A binder at this site on the ribosomal processing cysteine protease Prp, from a Candidatus Fermentithermobacillaceae bacterium, has to reconcile hydrophobic and acidic surfaces. A helical face puts leucine and phenylalanine close to carboxylates, while the neighbouring strand offers backbone groups for hydrogen bonding. Covering the nonpolar side chains pays, but stripping water from the charged ones has a cost.

The target sequence: MVRARLLRKPAAVASGRAVLCGYVVEGHAGHGKHGSDIVCAAVSAISQTILFALQDILGESEVECRVEEGDMRVCIAPDKAAEEGPKALLKAFELGMRSIAHSYPQSVRIDDTGH

The starting binder, a 126-residue nanobody: QVQLQESGGGLVQAGGSLRLSCAASGGTSSIIAMAWFRQAPGKAREFAAGIRLIIDRTDYEDSVKGRFTISRDNAKNTMYLQMNSLKPEDTAVYYCAALTLKRYTGRSRPESYNYWGKGTQVTVSS

The two are predicted to dock like this:
């Protein structure tokens, strides 16, 4: 089971409203199934692409990240996440992950509780 | 297992040039980026130049931009660092490093790089 957690925090530039400012991807999609290999590949492609794109737009010092085997955490300041470019990238991450979770609900779960 | 071997270091006068080489061998298909780091005496190891192999893009620290050029020969699995207009402050041990995403916090961060060469000394005299 892959768990994709959406990180939302208040942004001053959004009048204190919570904005999507990061994500955590953890776990493995399956244990020895070919269909699960495709899901892990899709999750990895989306999460890595968005991380690298955020770093290119904002610079590495503005993107807090940690990538380890089966675990990825990406976070940026909420006010930066409200900017046009990063906002679009993080929305693309959410849409991609929710699409995979819809198609493969036994392999991917979305956690959107703000933690 | 990836192995990296640097060569081309030495002593050069200020304003001179050197070309460093880094030959990679072993399981190199997992490498997604390579970089040159440098460490002056008493200082932390710092990013100087790197190349993202997936998109064939180079990145440079501001202090070397315009003077250093990274290139590669894919057939030989070798990365090069052409260093021109060298200054005494470029004096350091230069390390080749390879990134495989096993542990990643940033392409300019030494802790993100999984494989390292032994280093080659570059000394620039005034």
């Amino acid at each position: 089971m892959v768990r994709a957690r959406l990180l939302r925090k208040p942004a001053a530039v959004a009048s204190g409203r919570a904005v999507l400012c990061g994500y955590v991807v953890e776990g493995h999609a399956g244990h020895g199934k070919h269909g699960s290999d495709i899901v892990c590949a899709a999750v990895s492609a989306i999460s890595q692409t968005i991380l690298f794109a955020l770093q290119d737009i904002l610079g590495e010092s503005e993107v807090e990240c940690r990538v380890e085997e089966g675990d990825m955490r990406v976070c940026i300041a909420p006010d930066k996440a409200a900017e046009e470019g990063p906002k679009a990238l993080l929305k693309a991450f959410e849409l991609g992950m929710r699409s995979i979770a819809h198609s493969y609900p036994q392999s991917v779960r979305i956690d959107d509780t703000g933690h | 297992q990836v192995q990296l071997q640097e060569s081309g270091g030495g002593l050069v006068q200020a304003g001179g040039s050197l070309r460093l080489s880094c030959a990679a061998s072993g399981g190199t298909s997992s490498i997604i980026a390579m970089a040159w780091f440098r460490q002056a005496p008493g200082k932390a190891r710092e990013f100087a130049a790197g190349i993202r192999l997936i998109i064939d893009r180079t990145d440079y620290e501001d202090s070397v931009k315009g003077r250093f050029t990274i290139s590669r020969d894919n057939a030989k699995n070798t990365m090069y660092l052409q260093m021109n207009s060298l200054k005494p402050e470029d004096t350091a041990v230069y390390y080749c490093a390879a990134l495989t995403l096993k542990r990643y916090t940033g392409r300019s961060r030494p802790e993100s790089y999984n494989y390292w060469g032994k280093g080659t000394q570059v000394t620039v005299s005034s």

Both chains are numbered sequentially, without an antibody numbering scheme. All structures and binding effects here were computed, not measured.

In the starting model, the binder's CDR3 made most of the contacts, reaching from the target's helical Gln48, Leu51, Phe52, Gln55, Asp56 and Glu60 to Cys65 and Val67 on the strand. Each round was compared with the parent, the best design up to that point.

## Round 1: Y104L+G106Y

The Y104L+G106Y variant was predicted to bind the target far worse. The binder's Tyr104, in CDR3, had lain against target Leu51, Phe52, Gln55, Cys65 and Val67, hydrogen bonding to Gln55 and pairing backbones with Val67. Binder Gly106 only grazed target Gln55 and Glu60. The variant could not be placed reliably. Leucine lacks the ring and hydroxyl, and a tyrosine replacing glycine may crowd the loop, so either edit could have been responsible.

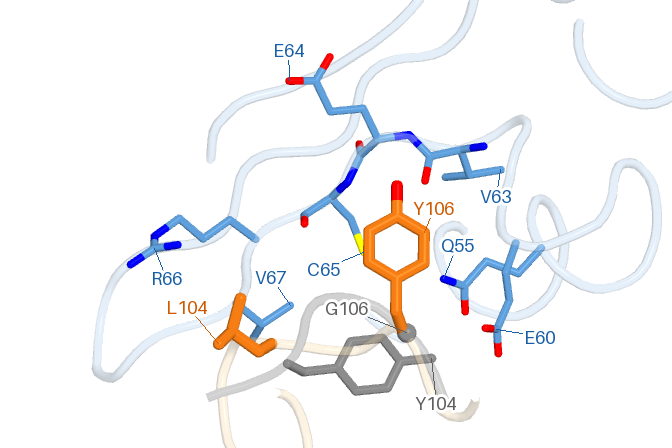
Y104L+G106Y laid onto the parent's pose near target Gln55, Glu60, Cys65 and Val67, with old side chains gray, new ones orange and target residues blue. Throughout, dashed lines are the polar contacts of just the one model drawn; a bond that most other predictions lack is treated as absent in the text.

## Round 2: L101Q+Y104I

L101Q+Y104I made predicted binding much weaker. The binder's Leu101, also in CDR3, had rested on target Gln48 and Phe52, and glutamine put a polar amide in its place. Isoleucine at 104 kept hydrophobicity but lost the tyrosine's reach and side-chain hydrogen bonding. With both contacts to Phe52 altered, no dependable pose emerged.

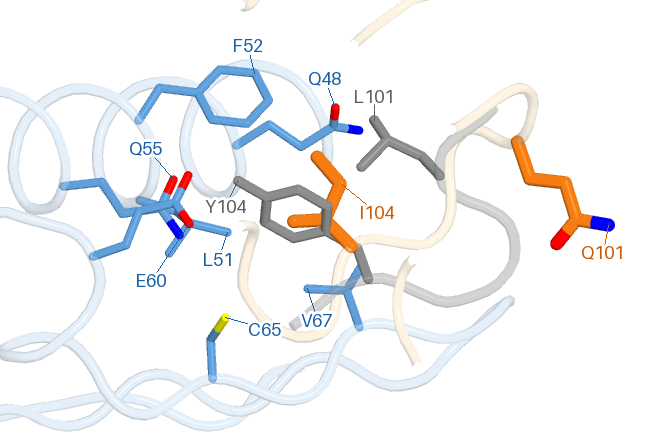
L101Q+Y104I near target Gln48, Leu51, Phe52, Gln55 and Val67.

## Round 3: K102H+R107Q

Variant K102H+R107Q came out as strongly affinity-lowering in the calculation. In the binder's CDR3, Lys102 had only skimmed target Val67, Glu68 and Glu69, whereas Arg107 formed a salt bridge with target Asp56 and a backbone hydrogen bond to Glu60. The variant's placement was uncertain. Removing positive charges beside an acidic surface may have hurt, though the two edits could not be separated.

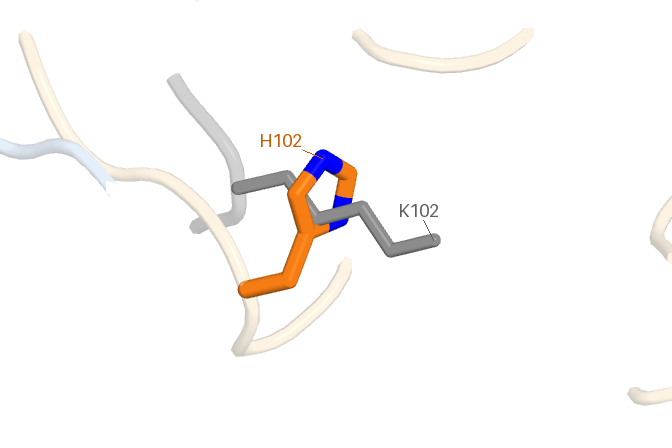
K102H laid onto the parent's pose, with no target residue close enough to be drawn.

## Round 4: R103Y+T105G

The R103Y+T105G variant was expected to bind far worse. The binder's Arg103 and Thr105 flanked Tyr104, the first just brushing target Val67 and the second Gln55, Cys65 and Arg66. Such light contacts do not explain why the variant had no convincing pose. One possibility is that glycine loosened the stretch of CDR3 that paired with the target's strand.

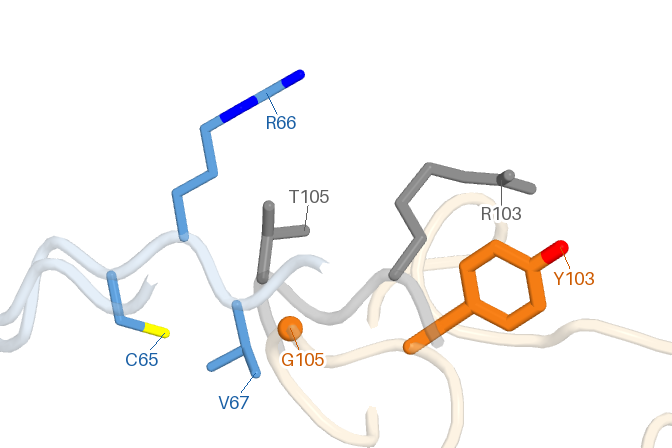
R103Y+T105G laid onto the parent's pose beside target Cys65, Arg66 and Val67.

## Round 5: R52K+S108K

R52K+S108K weakened computed binding sharply. The binder's Arg52, in CDR2, had formed a salt bridge with target Asp56, and Ser108 in CDR3 had hydrogen bonded to target Glu60 through both backbone and side chain. Lysines look well suited to these carboxylates, yet the model found no settled arrangement. Matching charge was apparently not enough.

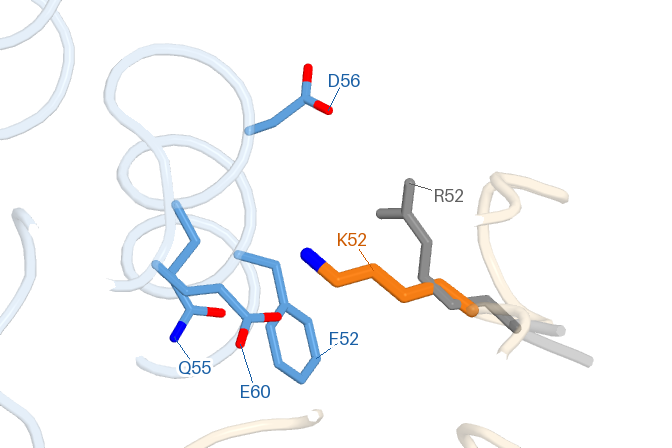
R52K near target Phe52, Gln55, Asp56 and Glu60.

## Round 6: R52K+L101I

Variant R52K+L101I was predicted to lose a great deal of affinity. Both edits were conservative, but lysine lacks the flat guanidinium that binder Arg52 offered target Asp56, and isoleucine branches closer to the backbone than the leucine that met target Gln48 and Phe52. Again the pose was unreliable. R52K had now featured in two losses, although never alone.

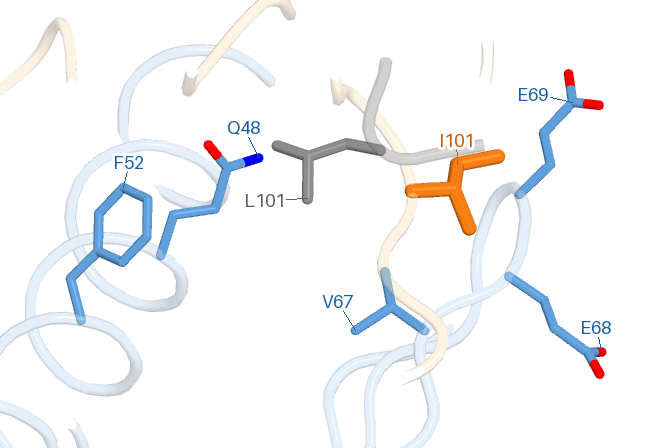
L101I near target Gln48, Phe52 and Val67.

## Round 7: R52Y+G106K

The R52Y+G106K variant bound worse in the model. Tyrosine at binder position 52 gave up the salt bridge to target Asp56, while lysine at 106 added a long, charged side chain where glycine had scarcely met target Gln55 and Glu60. No trustworthy pose showed what either did, and the starting design remained the parent.

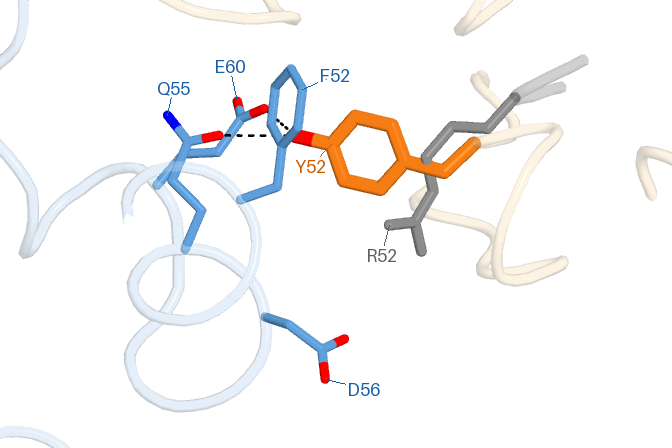
R52Y near target Phe52, Gln55, Asp56 and Glu60.

## Round 8: R52H+G106K

R52H+G106K made predicted binding stronger, and the variant became the parent. The binder's His52 gave up arginine's salt bridge with target Asp56 and settled against target Phe52, while Lys106 made no lasting contact. The pose shifted. In CDR2, binder Ile54 and Ile55 came onto Phe52, with Ile55 also reaching target Glu60, and binder Tyr104 lost its packing against target Leu51, Phe52 and Gln55.

This variant differed from the previous one only at position 52, so histidine was favored over tyrosine there. Its smaller ring plausibly let CDR2 close around the phenylalanine. What G106K contributed remained unresolved.

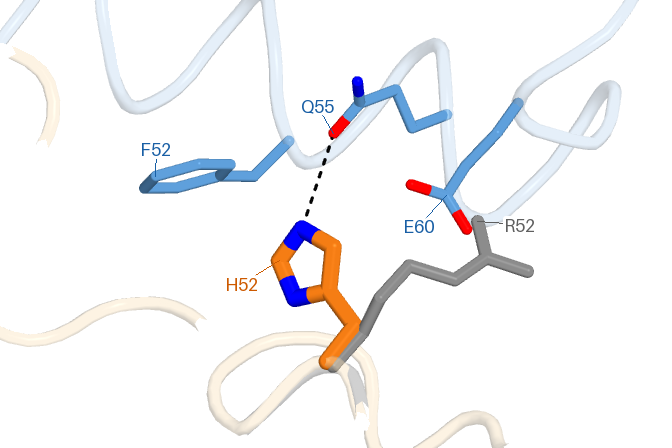
R52H near target Phe52, Gln55 and Glu60, with the old binder laid onto the new pose.

## Round 9: H52W+Y104E

Variant H52W+Y104E was computed to be severely affinity-lowering. In the new parent, binder Tyr104 hydrogen bonded to target Gln55 and Glu60, lay over Cys65 and Val67, and retained its backbone pairing with Val67. Glutamate would bring like charge toward Glu60, and tryptophan may have been too large for the spot where binder His52 met target Phe52. The variant had no well-defined pose.

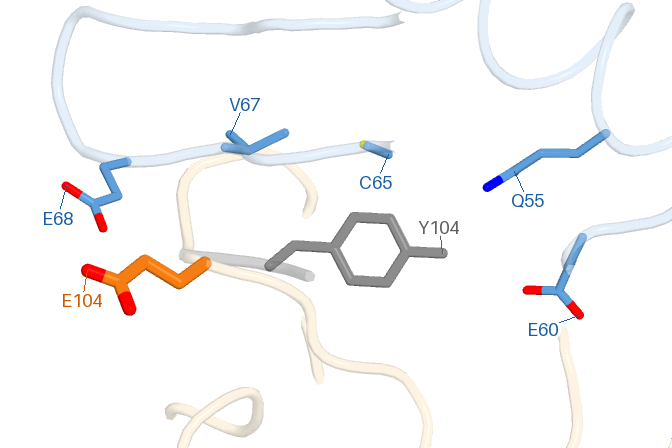
Y104E laid onto the parent's pose near target Gln55, Glu60, Cys65 and Val67.

## Round 10: I55F+Y104L

The I55F+Y104L variant was modelled as a much poorer binder. The binder's Ile55 had fitted against target Phe52, Asp56 and Glu60, where a rigid phenyl ring may not have had room. Leucine at 104 could not supply the tyrosine's side-chain hydrogen bonding. Both edits kept hydrophobic character, but the complex could not be modelled with confidence.

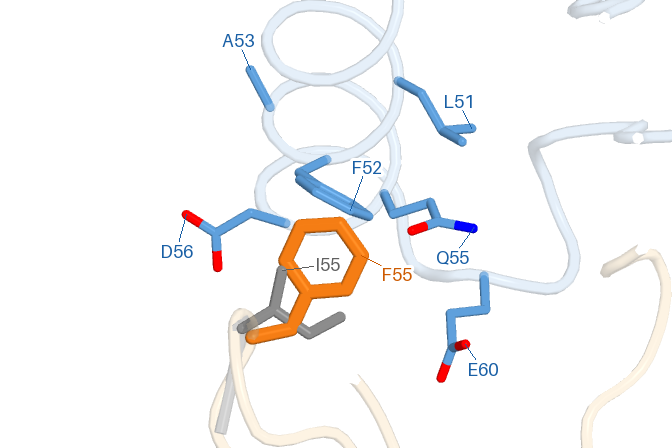
I55F laid onto the parent's pose near target Phe52, Gln55, Asp56 and Glu60.

## Round 11: D59L+R107L

D59L+R107L strengthened predicted binding, and both edits were carried forward. The binder's Asp59, in CDR2, had sat close to the like charge of target Glu60, and leucine removed that mismatch while making only slight contact. Binder Arg107, whose salt bridge had moved to Glu60, became a leucine that lay against the glutamate and hydrogen bonded to it through the backbone. Binder Ile55 lost its contact with Glu60.

Relief of repulsion, new packing or both could explain the gain. Either way, the salt bridge was dispensable in this combination.

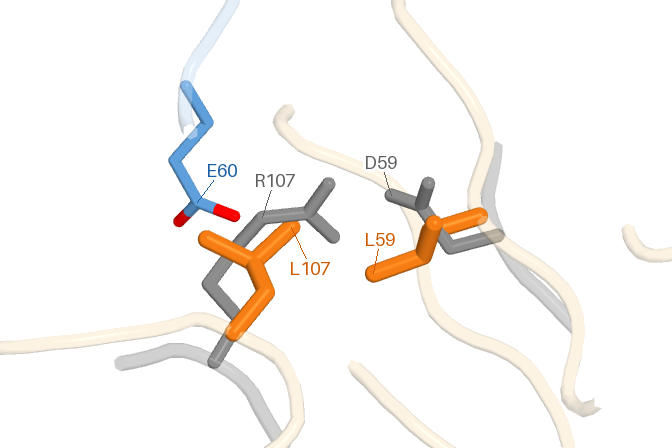
D59L+R107L beside target Glu60.

## Round 12: R57K+L101S

Variant R57K+L101S showed a large drop in computed affinity. By now the salt bridge to target Asp56 came from the binder's Arg57 in CDR2, and binder Leu101 sat between target Gln48 and Val67. Lysine kept the charge with a different geometry, while serine removed most of a nonpolar side chain and probably left a gap. No credible pose was available to tell these effects apart.

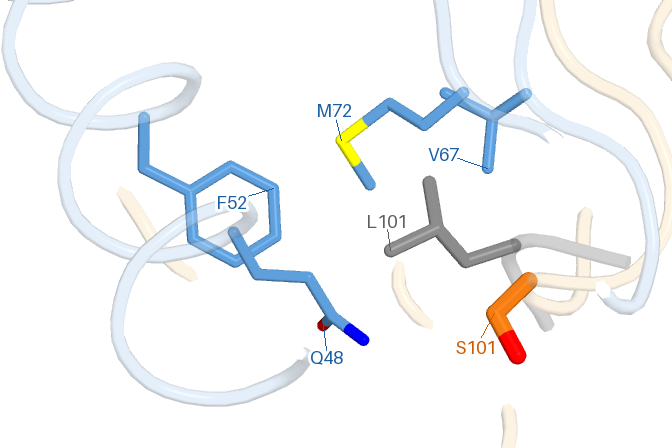
L101S near target Gln48, Phe52, Val67 and Met72.

## Round 13: H52Y+I55W

The H52Y+I55W variant was predicted to bind far less well. In the parent, binder His52 touched target Phe52 and hydrogen bonded to Gln55, while binder Ile55 nestled against target Phe52, Gln55 and Asp56. Both replacements were larger, and the variant could not be positioned reliably. Crowding against the helix would fit the earlier results with big rings at these positions.

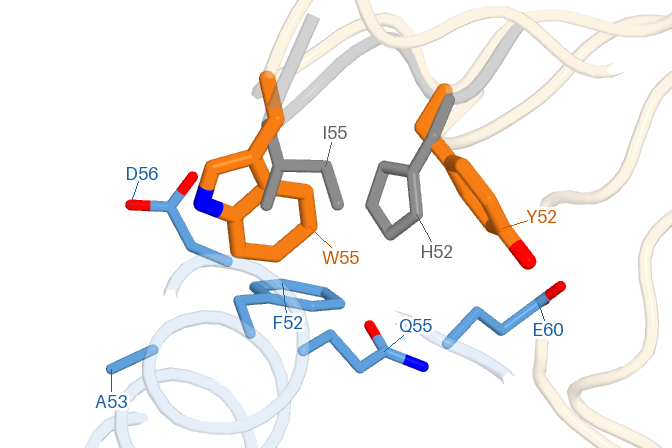
H52Y+I55W laid onto the parent's pose near target Phe52, Gln55, Asp56 and Glu60.

## Round 14: I55F+T105I

I55F+T105I made modelled binding much weaker. Phenylalanine again replaced the binder's Ile55 against the helix, this time with Tyr104 intact. Binder Thr105 had been leaning on target Arg66, and isoleucine kept its branching but exchanged the hydroxyl for nonpolar bulk. The pose was left undetermined. The repeat cast suspicion on a ring at 55 without clearing T105I.

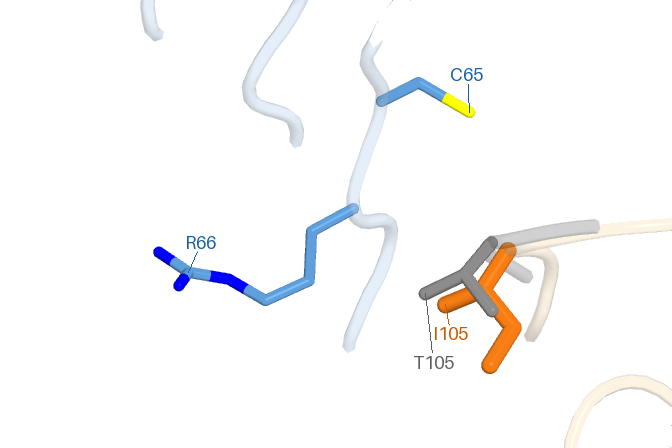
T105I laid onto the parent's pose beside target Cys65 and Arg66.

## Round 15: K102I+T105G

Variant K102I+T105G was predicted to be heavily affinity-lowering. The binder's Lys102 had made a backbone-to-backbone hydrogen bond with target Glu69, which isoleucine could in principle keep. Glycine at 105 removed the side chain that met target Arg66. The variant found no reliable placement, perhaps because the edits changed the shape of CDR3 along the strand.

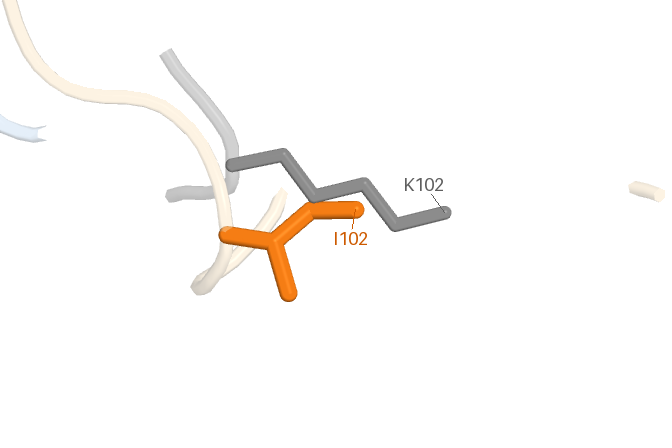
K102I laid onto the parent's pose, with no target residue near enough to be drawn.

## Round 16: K106D+L107K

The K106D+L107K variant was expected to bind much worse. Here the new contacts could be read. Binder Lys106 had hydrogen bonded to the backbone of target Glu60, whereas aspartate held no persistent contact. Lysine at 107 exchanged leucine's packing and backbone hydrogen bond for a salt bridge with Glu60, and binder Ile55 regained its contact with that residue. These gains did not compensate, possibly because an exposed ion pair earns little against water, or because Asp106 brought negative charge to an acidic patch.

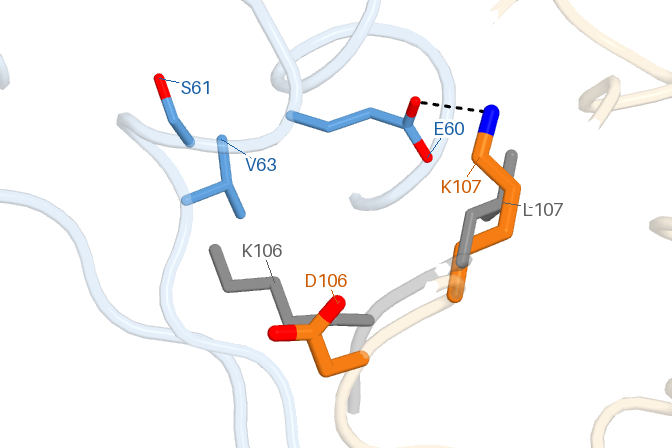
K106D+L107K near target Glu60, Ser61 and Val63.

## Round 17: Y104I+L107G

Y104I+L107G weakened predicted binding greatly. Isoleucine could not reproduce binder Tyr104's combination of hydrogen bonds to target Gln55 and Glu60 and cover for Cys65 and Val67. Glycine at binder position 107 removed the side chain lying on Glu60 and probably made the loop more flexible. No secure pose resulted.

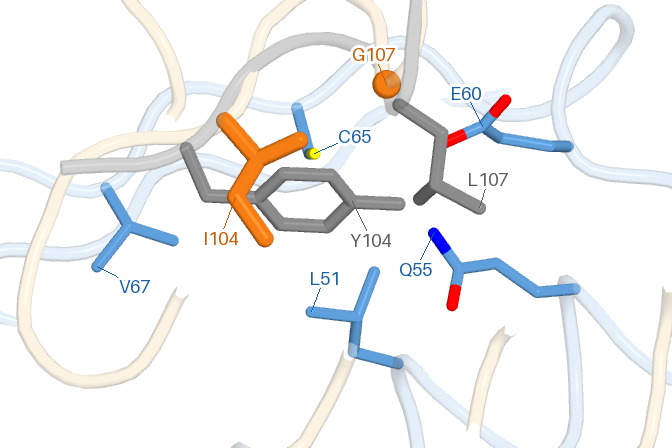
Y104I+L107G laid onto the parent's pose near target Gln55, Glu60, Cys65 and Val67.

## Round 18: R103Y+Y104I

Variant R103Y+Y104I was computed to have far lower affinity. The binder's Arg103 had only grazed target Val67, so the pair effectively moved the tyrosine one position back from its contacts with target Gln55, Glu60, Cys65 and Val67. Adjacent side chains in an extended segment point in opposite directions, making a rescue unlikely. The variant could not be placed with any assurance.

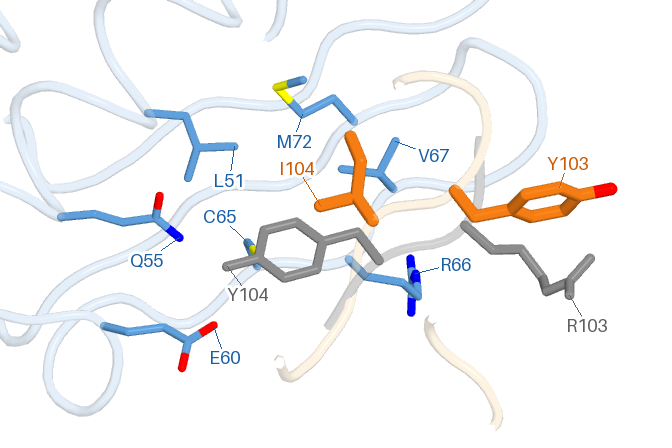
R103Y+Y104I laid onto the parent's pose near target Gln55, Glu60, Cys65, Arg66 and Val67.

## The design and the site

The best design came from round 11 and carried R52H+D59L+G106K+R107L. It was predicted to bind far better than the starting nanobody, although its interface was modelled with only moderate confidence.

Its sequence: QVQLQESGGGLVQAGGSLRLSCAASGGTSSIIAMAWFRQAPGKAREFAAGIHLIIDRTLYEDSVKGRFTISRDNAKNTMYLQMNSLKPEDTAVYYCAALTLKRYTKLSRPESYNYWGKGTQVTVSS

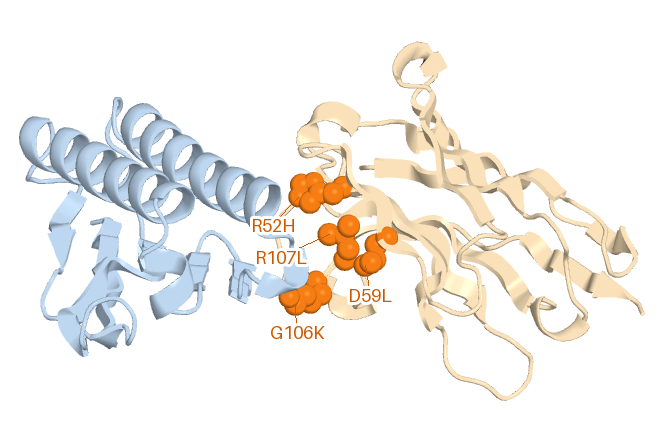
The whole final complex, with the target pale blue, the binder pale orange and the side chains that differ from the start as orange spheres.

Because every round changed two residues, preferences at single positions are inferences. On the helix, the predictions favored compact side chains around target Phe52: the binder's Ile32 in CDR1, and His52, Ile54 and Ile55 in CDR2. His52 also hydrogen bonded to target Gln55, and binder Arg57 supplied the positive partner for target Asp56.

Along the strand, they favored keeping the binder's CDR3 backbone paired, Lys102 with target Glu69 and Tyr104 with target Val67, with leucine at 101 against target Gln48 and Val67 and threonine at 105 against Arg66. Position 104 appeared to need tyrosine's ring and hydroxyl to span strand and helix, since every variant replacing it fared far worse. Around target Glu60, the favored combination was an uncharged binder residue at 59, lysine at 106 bonding to the target's backbone, and leucine at 107.

The predictions argued against larger rings at binder positions 52 and 55, polar or reshaped side chains at 101, glycine at 105 or 107, and acidic residues near target Glu60. They also cautioned against judging an edit by its salt bridges, since both improvements gave one up and the variant that restored one at 107 fared far worse.